The target was 5-hydroxyisourate hydrolase from the Terrabacteria group, possibly one domain of it: MTGLSTHVLDAVCGVPAVGVGVSLQDAAGGEVASGVTDSDGRIAQVNTDALVPGIYHLVFDTGEWFADNDIRGFYPEVDICFTVDDPDRHYHVPLLLSPYSYSTYRGS

The starting nanobody, numbered sequentially along its chain, was: QLQLVESGGGLVQAGGSMRLSCAASGSVDSPFSGWHRQAPGKQRELVAAIILGGIYYDDSVKGRFTISRDNTKNTVYLQMNSLKVEDTAVYYCARILYDEDDEFYWGQGTQVTVSS

Structure prediction before any mutation:
């Protein structure tokens, strides 16, 4: 089963970003699954069913997280578009988050 | 397990310069290589980082500090110029690895003391 994980890190403090809402959306904008980052800043598997090959978006509710943590941040949300092309592969899409900058990378 | 070892800290007069080094025990790709610092009674804060697509500097150090990396030595440097008393802190290097954990890996820290 194709698995998709994410990990949100608070780059300023060097700790996990706990309680970030995350939506997985297909190419048409339909929500396929959702989750909230745990005490380690992770969602171990966002998708409830196997992902067919295609284009997806992970949408992070960073604005609410900034507000909940009394942080003035630039991003009301972060939308990361990526491709699933191998149905037997695990995908890891992390977010390294700062108030006015973010990074993502393809993890293992 | 990845190990990070900082060196180069010490005592320096205000206006002076100092170069910190952070050697890693292995050659690995990293989406984040950076320096945090922790002043007495304060939380650890990011000072400078080499990240995918760019370099970050905290506003308090822009123009004075330069981060660089030598991939052949698996070492990250922080060149600190025009040092101020406010730069006094324990400086920690940090990395995130592409491996299965993508956790922050920390060194033990090196003390930088800027005297007036």
């Amino acid at each position: 089963m194709t698995g998709l994980s994410t990990h949100v890190l608070d780059a300023v403090c060097g700790v996990p970003a706990v309680g970030v809402g995350v939506s997985l959306q297909d190419a048409a904008g339909g929500e396929v699954a959702s989750g909230v980052t745990d005490s380690d800043g992770r969602i171990a598997q966002v998708n409830t069913d196997a992902l067919v090959p295609g284009i997806y978006h992970l949408v992070f509710d960073t604005g609410e997280w900034f507000a909940d943590n009394d942080i003035r941040g630039f991003y009301p949300e972060v939308d990361i578009c990526f491709t699933v092309d191998d149905p037997d592969r695990h995908y890891h899409v992390p977010l390294l988050l700062s108030p006015y900058s973010y990074s993502t990378y393809r993890g293992s | 397990q990845l190990q990070l070892v900082e060196s180069g800290g010490g005592l320096v007069q205000a206006g002076g310069s100092m170069r910190l080094s952070c050697a890693a025990s292995g050659s690995v790709d990293s989406p984040f290589s950076g320096w945090h610092r922790q002043a007495p009674g304060k939380q650890r804060e990011l000072v400078a980082a080499i990240i995918l697509g760019g370099i970050y500097y905290d506003d308090s150090v822009k123009g004075r500090f330069t981060i660089s990396r030598d991939n052949t030595k698996n070492t990250v440097y922080l060149q600190m110029n025009s040092l101020k008393v406010e730069d006094t802190a324990v400086y920690y290097c940090a990395r995130i690895l592409y491996d299965e954990d993508d956790e922050f890996y920390w060194g033990q820290g090196t003390q930088v003391t800027v005297s007036s």

All structures and binding outcomes here were predicted by computation, and none was measured.

The first mutant carried I51F in CDR2, where Ile51 had only grazed target Leu96, Ser101 and Ser103. Following this swap, predicted binding was essentially unaltered, and the starting design remained the running best. Phe51 rested against target Ala11 and Leu96, but the added nonpolar contact apparently brought no net benefit.

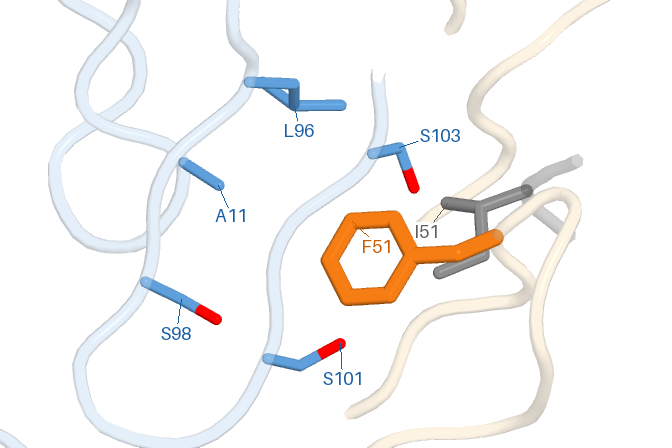
I51F is shown near target Ala11, Leu96 and Ser103, with the old side chain gray, the new one orange and target residues blue. Dashes in these pictures mark polar contacts in a single prediction; the description keeps to bonds found in a majority of the models.

In G54R+I96V+D102E+E103P, binder Gly54 had lacked a steady partner and Ile96 had touched target Leu96. Binder Asp102 had hydrogen-bonded to target His7 and His92, and Glu103 had formed a salt bridge with target Arg42. The model suggested that these swaps left affinity about where it was, and they were not kept. Arg54 bonded to target Ser103, Val96 met target Leu9, and Pro103 lay against target His7, Pro16 and Asp40, while Glu102 missed the histidines. Gains and losses may have cancelled.

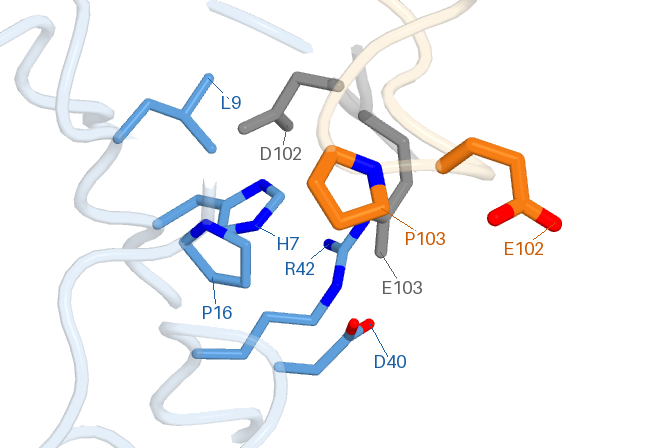
D102E+E103P is shown near target His7, Pro16, Asp40 and Arg42, with the old binder laid onto the new pose.

E100P+D102E altered CDR3 at Glu100, which had brushed target Arg42 and Ser108, and at the histidine-binding Asp102. Carrying this pair, the modelled complex appeared more stable, and the mutant became the running best. Glu102 hydrogen-bonded to target His7, His92 and Tyr105 and added backbone bonds with His7 and Arg42, while binder Asp99 gained a salt bridge to that arginine. The longer acid may have reached these partners more easily, with proline restraining the loop, though neither swap was tested alone.

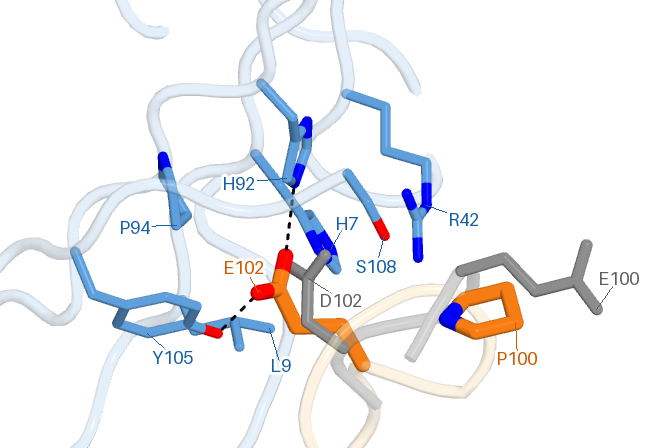
E100P+D102E is shown with target His7, Arg42, His92, Pro94 and Tyr105.

S33E replaced a CDR1 serine that had made no lasting contact. Against the target, this form was predicted to perform better than the running best, and it was carried forward. Glu33 found no steady partner either, and binder Phe104 lost a contact with target Asp10, so the contacts did not explain the gain.

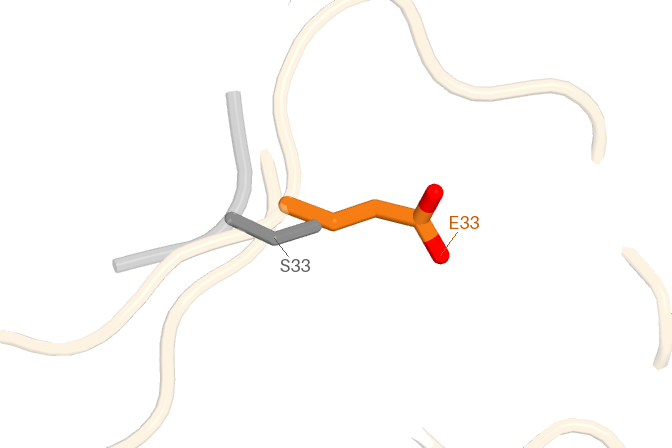
S33E is shown, with no target residue close enough to be drawn.

S30T+L52G+P100D+E103R changed the binder's unengaged Ser30, Leu52 against target Tyr105, Pro100 near target Arg42, and Glu103, salt-bridged to that arginine. Once the binder acquired these swaps, the complex was expected to be far less stable. Gly52 gave up the tyrosine contact, Arg103 only skimmed target Asp40, and binder Asp99 lost its salt bridge. Lost nonpolar cover and a looser CDR3 may both have contributed.

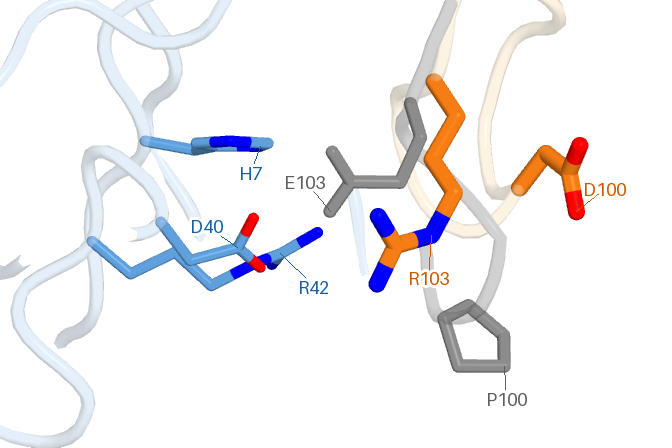
P100D+E103R is shown beside target His7, Asp40 and Arg42.

L52Y+D99E+E102S+E103R replaced the leucine on target Tyr105, the acids paired with target Arg42, and the glutamate bonded to target His7 and His92. Following these swaps, predicted binding was greatly reduced. The binder could not be placed reliably, so its new contacts were unknown. Serine, short and uncharged, was plausibly a poor substitute for binder Glu102.

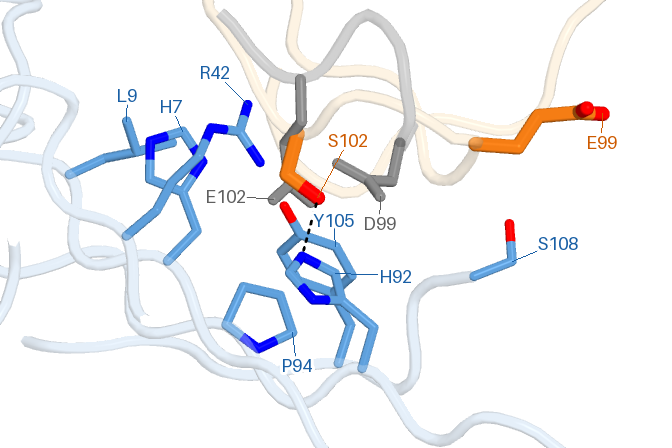
D99E+E102S is shown with target His7, Arg42, His92 and Tyr105.

I96E+E102Y changed binder Ile96, which in the running best lay against target Leu9, together with the histidine-binding Glu102. The model suggested that the pair left affinity far lower than before. No dependable binding geometry emerged. A charge beside a leucine and a bulky ring in place of a carboxylate could each have been costly.

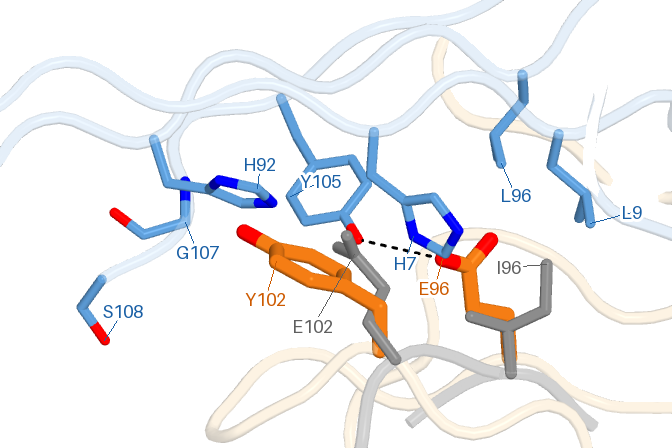
I96E+E102Y is shown among target His7, Leu9, His92 and Leu96.

P31D+I96V+Y98R+E103Y involved binder Pro31 and Tyr98, both against target Tyr105, along with Ile96 on target Leu9 and Glu103 on target Arg42. With these swaps, the computed complex appeared less stable than the running best. Arg98 kept the tyrosine contact, Val96 met target Leu96, and Tyr103 hydrogen-bonded to target Asp40 and Arg42. Asp31 made only glancing contacts, so a charge may have suited that largely nonpolar patch poorly, although its effect was not isolated.

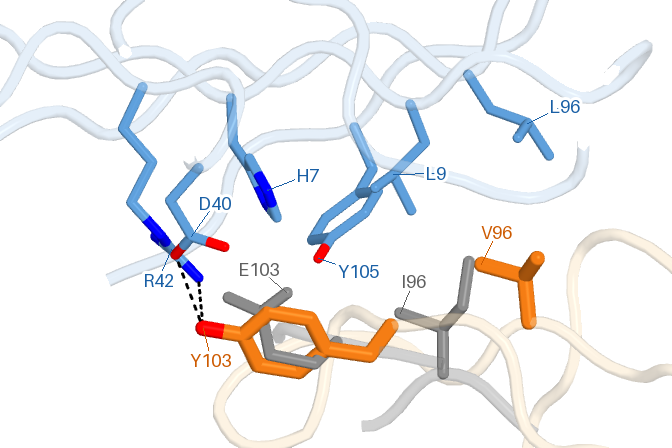
I96V+E103Y is shown with target Leu9, Asp40, Arg42 and Leu96.

P100I exchanged a binder proline that had scarcely reached target Arg42. Against the target, this form was predicted to perform worse than the running best. Ile100 was just as peripheral, but binder Asp99 lost its hold on target Arg42 and His92, and a backbone bond to the arginine passed from binder Glu102 to Asp101. Proline therefore seemed to act by shaping the loop around it.

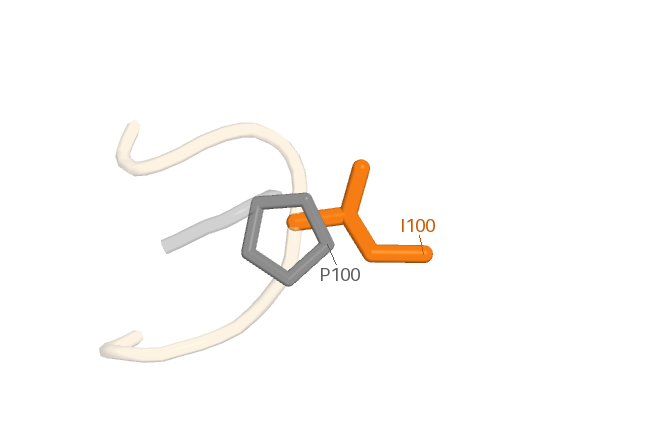
P100I is shown, with no target residue near enough to be included.

P31A trimmed the CDR1 proline that had leaned on target Tyr105. With this swap in the binder, the complex was expected to be less stable. Ala31 still touched the tyrosine, while binder Asp99 left target Arg42 for Tyr105, Gly107 and Ser108. A lone methyl group probably offered the aromatic ring less nonpolar surface than proline had.

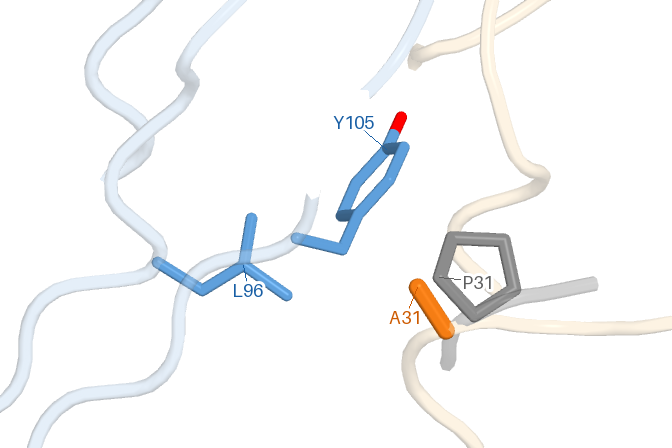
P31A is shown beside target Leu96 and Tyr105.

L52M+I96Y+E102I+F104V altered binder Leu52 on target Tyr105, Ile96 on target Leu9, Glu102 at the target histidines, and Phe104 on target Leu9 and Gly14. Following these swaps, computed binding fell sharply. The model settled on no trustworthy arrangement. Isoleucine could not reproduce the glutamate's side-chain hydrogen bonds, and valine lacked the breadth of phenylalanine, so either might have contributed.

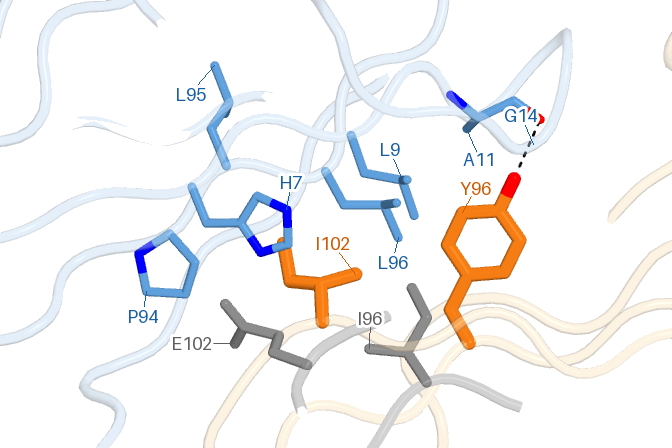
I96Y+E102I is shown with target His7, Leu9, Pro94 and Leu96.

I96T+E103K put a polar group where binder Ile96 had met target Leu9 and reversed the charge that had paired with target Arg42. The model suggested that this left affinity lower than before. Thr96 made only faint contact with the leucine, and Lys103 had no regular partner. Poorer nonpolar packing was a plausible cause, though it could not be separated from the lost salt bridge.

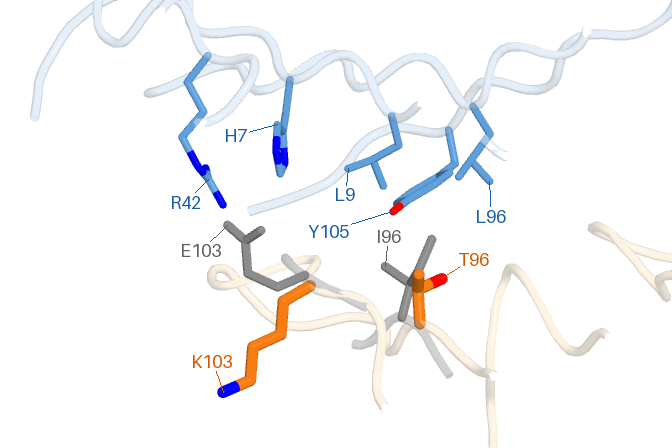
I96T+E103K is shown near target Leu9, Arg42 and Leu96.

E102R+E103D changed the binder's adjacent glutamates, the first bonded to target His7, His92 and Tyr105 and the second to target Arg42. Carrying both swaps, the modelled complex appeared far less stable than the running best. Arg102 merely brushed target His7 and Arg42, and binder Asp99 lost its salt bridge. Asp103 bonded to target His7 and touched Leu9, but an acid one position along apparently could not replace the original network.

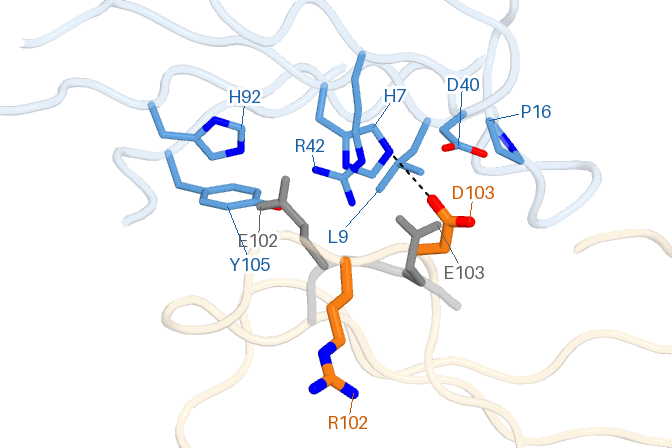
E102R+E103D is shown with target His7, Leu9, Arg42 and His92.

D99A+E102Y+E103D+F104L replaced the binder acids paired with target Arg42, the histidine-binding Glu102, and the ring lying on target Leu9 and Gly14. Against the target, this form was predicted to perform far worse than the running best. Its placement was too uncertain for contacts to be read. The result fitted a need for an acid at binder position 102, without clearing the other swaps.

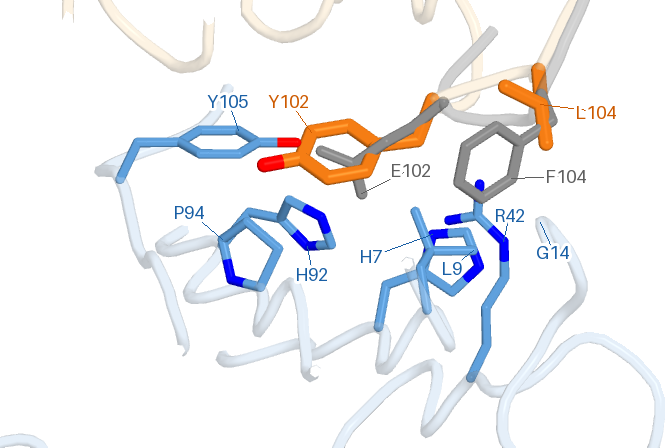
E102Y+F104L is shown near target His7, Leu9, Gly14 and His92, with the mutant laid onto the earlier design's pose.

I96L+Y98F+E102G+E103R changed binder Ile96 and Tyr98, which had rested on target Leu9 and Tyr105 respectively, and the glutamates facing the target histidines and Arg42. Once the binder took on these swaps, the complex was expected to be much less stable. Leu96 and Phe98 of the binder preserved the packing, but Gly102 had no side chain to bond with, and Arg103 was unengaged. Binder Asp99 took up target His7 and His92, seemingly without making up for the missing Glu102.

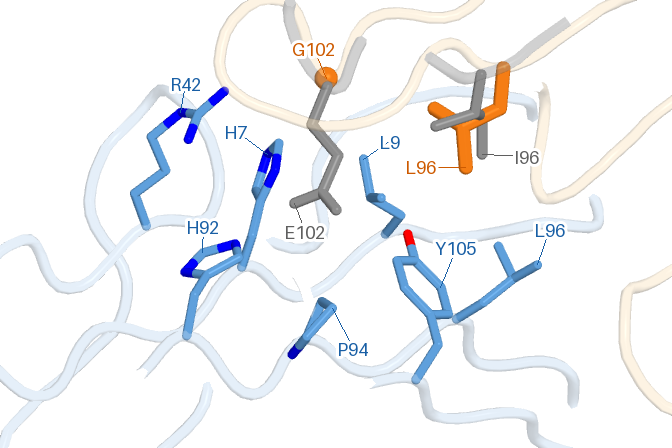
I96L+E102G is shown among target His7, Leu9, His92 and Leu96.

F32W+Y98A enlarged the binder ring on target Leu96 and removed the one on target Tyr105. Following these swaps, predicted binding was greatly weakened. Trp32 lay against target Ala11 instead, Ala98 still reached the tyrosine, and binder Leu46 lost its backbone hydrogen bond with target Val12. The larger indole may have displaced the framework, while alanine probably covered less of the tyrosine.

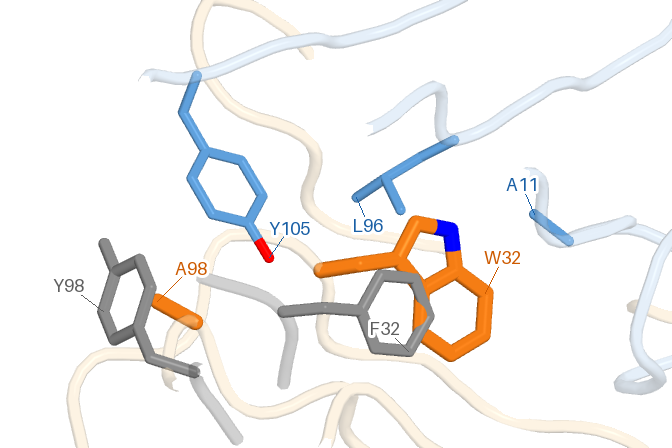
F32W+Y98A is shown with target Ala11, Leu96 and Tyr105.

F104R changed only the binder phenylalanine that had covered target Leu9 and Gly14. The model suggested that this left affinity far lower than before, and it gave no reliable bound structure. A leucine and the exposed backbone of a glycine offered a natural seat for a flat nonpolar ring, and a flexible, charged arginine presumably fitted it badly.

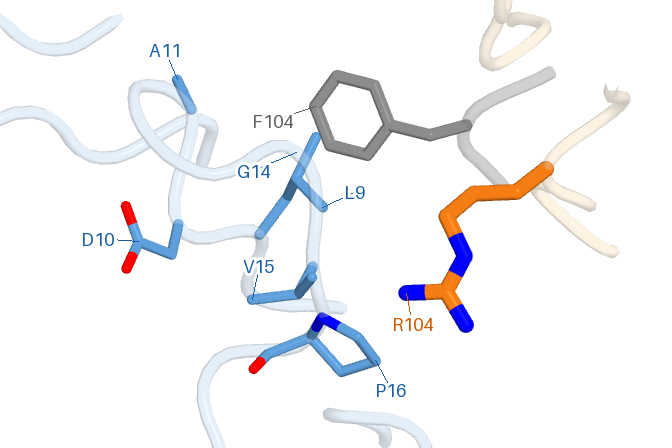
F104R is shown near target Leu9, Asp10, Gly14 and Val15.

I51H+D99T altered binder Ile51, in light contact with target Leu96 and Ser103, and Asp99, which had engaged target Arg42 and His92. Carrying this pair, the computed complex appeared far less stable than the running best. His51 hydrogen-bonded to target Ser98 and Ser103, but Thr99 had no steady partner, and binder Glu102 lost its backbone bonds with target His7 and Arg42. The new CDR2 contacts seemed not to compensate for a disturbed CDR3.

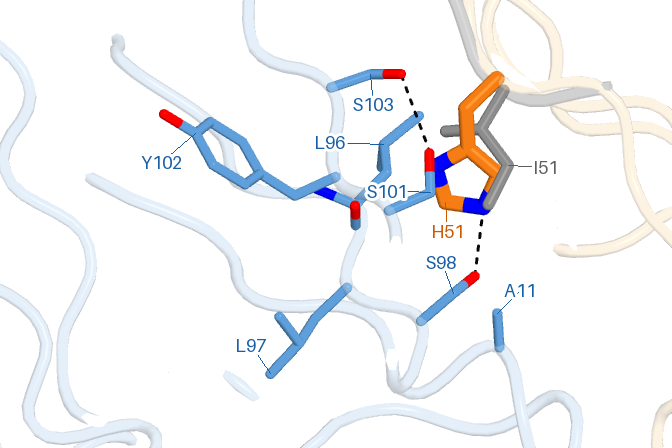
I51H is shown with target Leu96, Ser98, Ser101 and Ser103, with the old binder laid onto the new pose.

V28G+S30A+P31V+E103R changed the binder's unengaged Val28 and Ser30, Pro31 on target Tyr105, and Glu103, paired with target Arg42. Against the target, this form was predicted to perform better than the running best, and it was kept. Val31 retained the tyrosine contact, while Gly28, Ala30 and Arg103 had no steady partners. Binder Tyr98 gained a hydrogen bond to the backbone of target Arg106, and Asp101 a backbone bond with target Arg42. Branched, nonpolar valine may have suited the tyrosine, but no swap could be credited alone. Binder positions 99 and 103 both lost their salt bridges, which were thus apparently dispensable here.

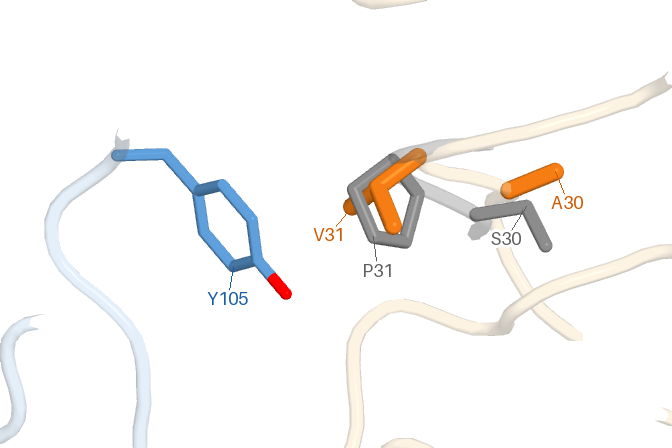
S30A+P31V is shown beside target Tyr105.

The best design overall combined V28G+S30A+P31V+S33E+E100P+D102E+E103R. It was predicted to bind far better than the starting nanobody, with moderate confidence in the modelled interface.

Its sequence was: QLQLVESGGGLVQAGGSMRLSCAASGSGDAVFEGWHRQAPGKQRELVAAIILGGIYYDDSVKGRFTISRDNTKNTVYLQMNSLKVEDTAVYYCARILYDPDERFYWGQGTQVTVSS

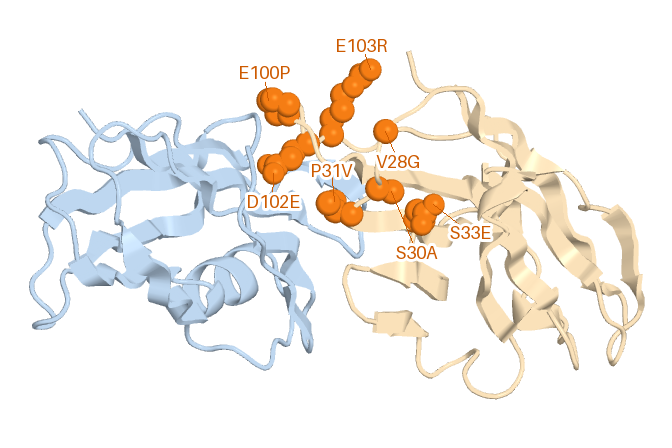
The whole final complex is shown with the target pale blue, the binder pale orange and the side chains that differ from the start as orange spheres.

The predictions favored, above all, a glutamate at binder position 102 to bond with target His7, His92 and Tyr105, and a phenylalanine at 104 to cover target Leu9 and Gly14. Every mutant that gave up either fared far worse, although only F104R tested such a loss alone. They also favored proline at binder position 100, probably for loop shape, and glutamate at 33, for no evident reason. Target Tyr105 was best served by nonpolar or aromatic neighbors, namely binder Val31, Leu52 and Tyr98. In the binder framework, His36, Arg44, Leu46 and Trp106 held the target stretch from Ala11 to Gly14 and were never varied.

The predictions disfavored alanine at binder position 31 and combinations that put an acid there, a polar residue at 96, or tryptophan at 32 with alanine at 98. Extra contacts from binder position 51 brought no predicted gain, and salt bridges to target Arg42 appeared to matter less than the bonds to the target histidines and the nonpolar packing beside them.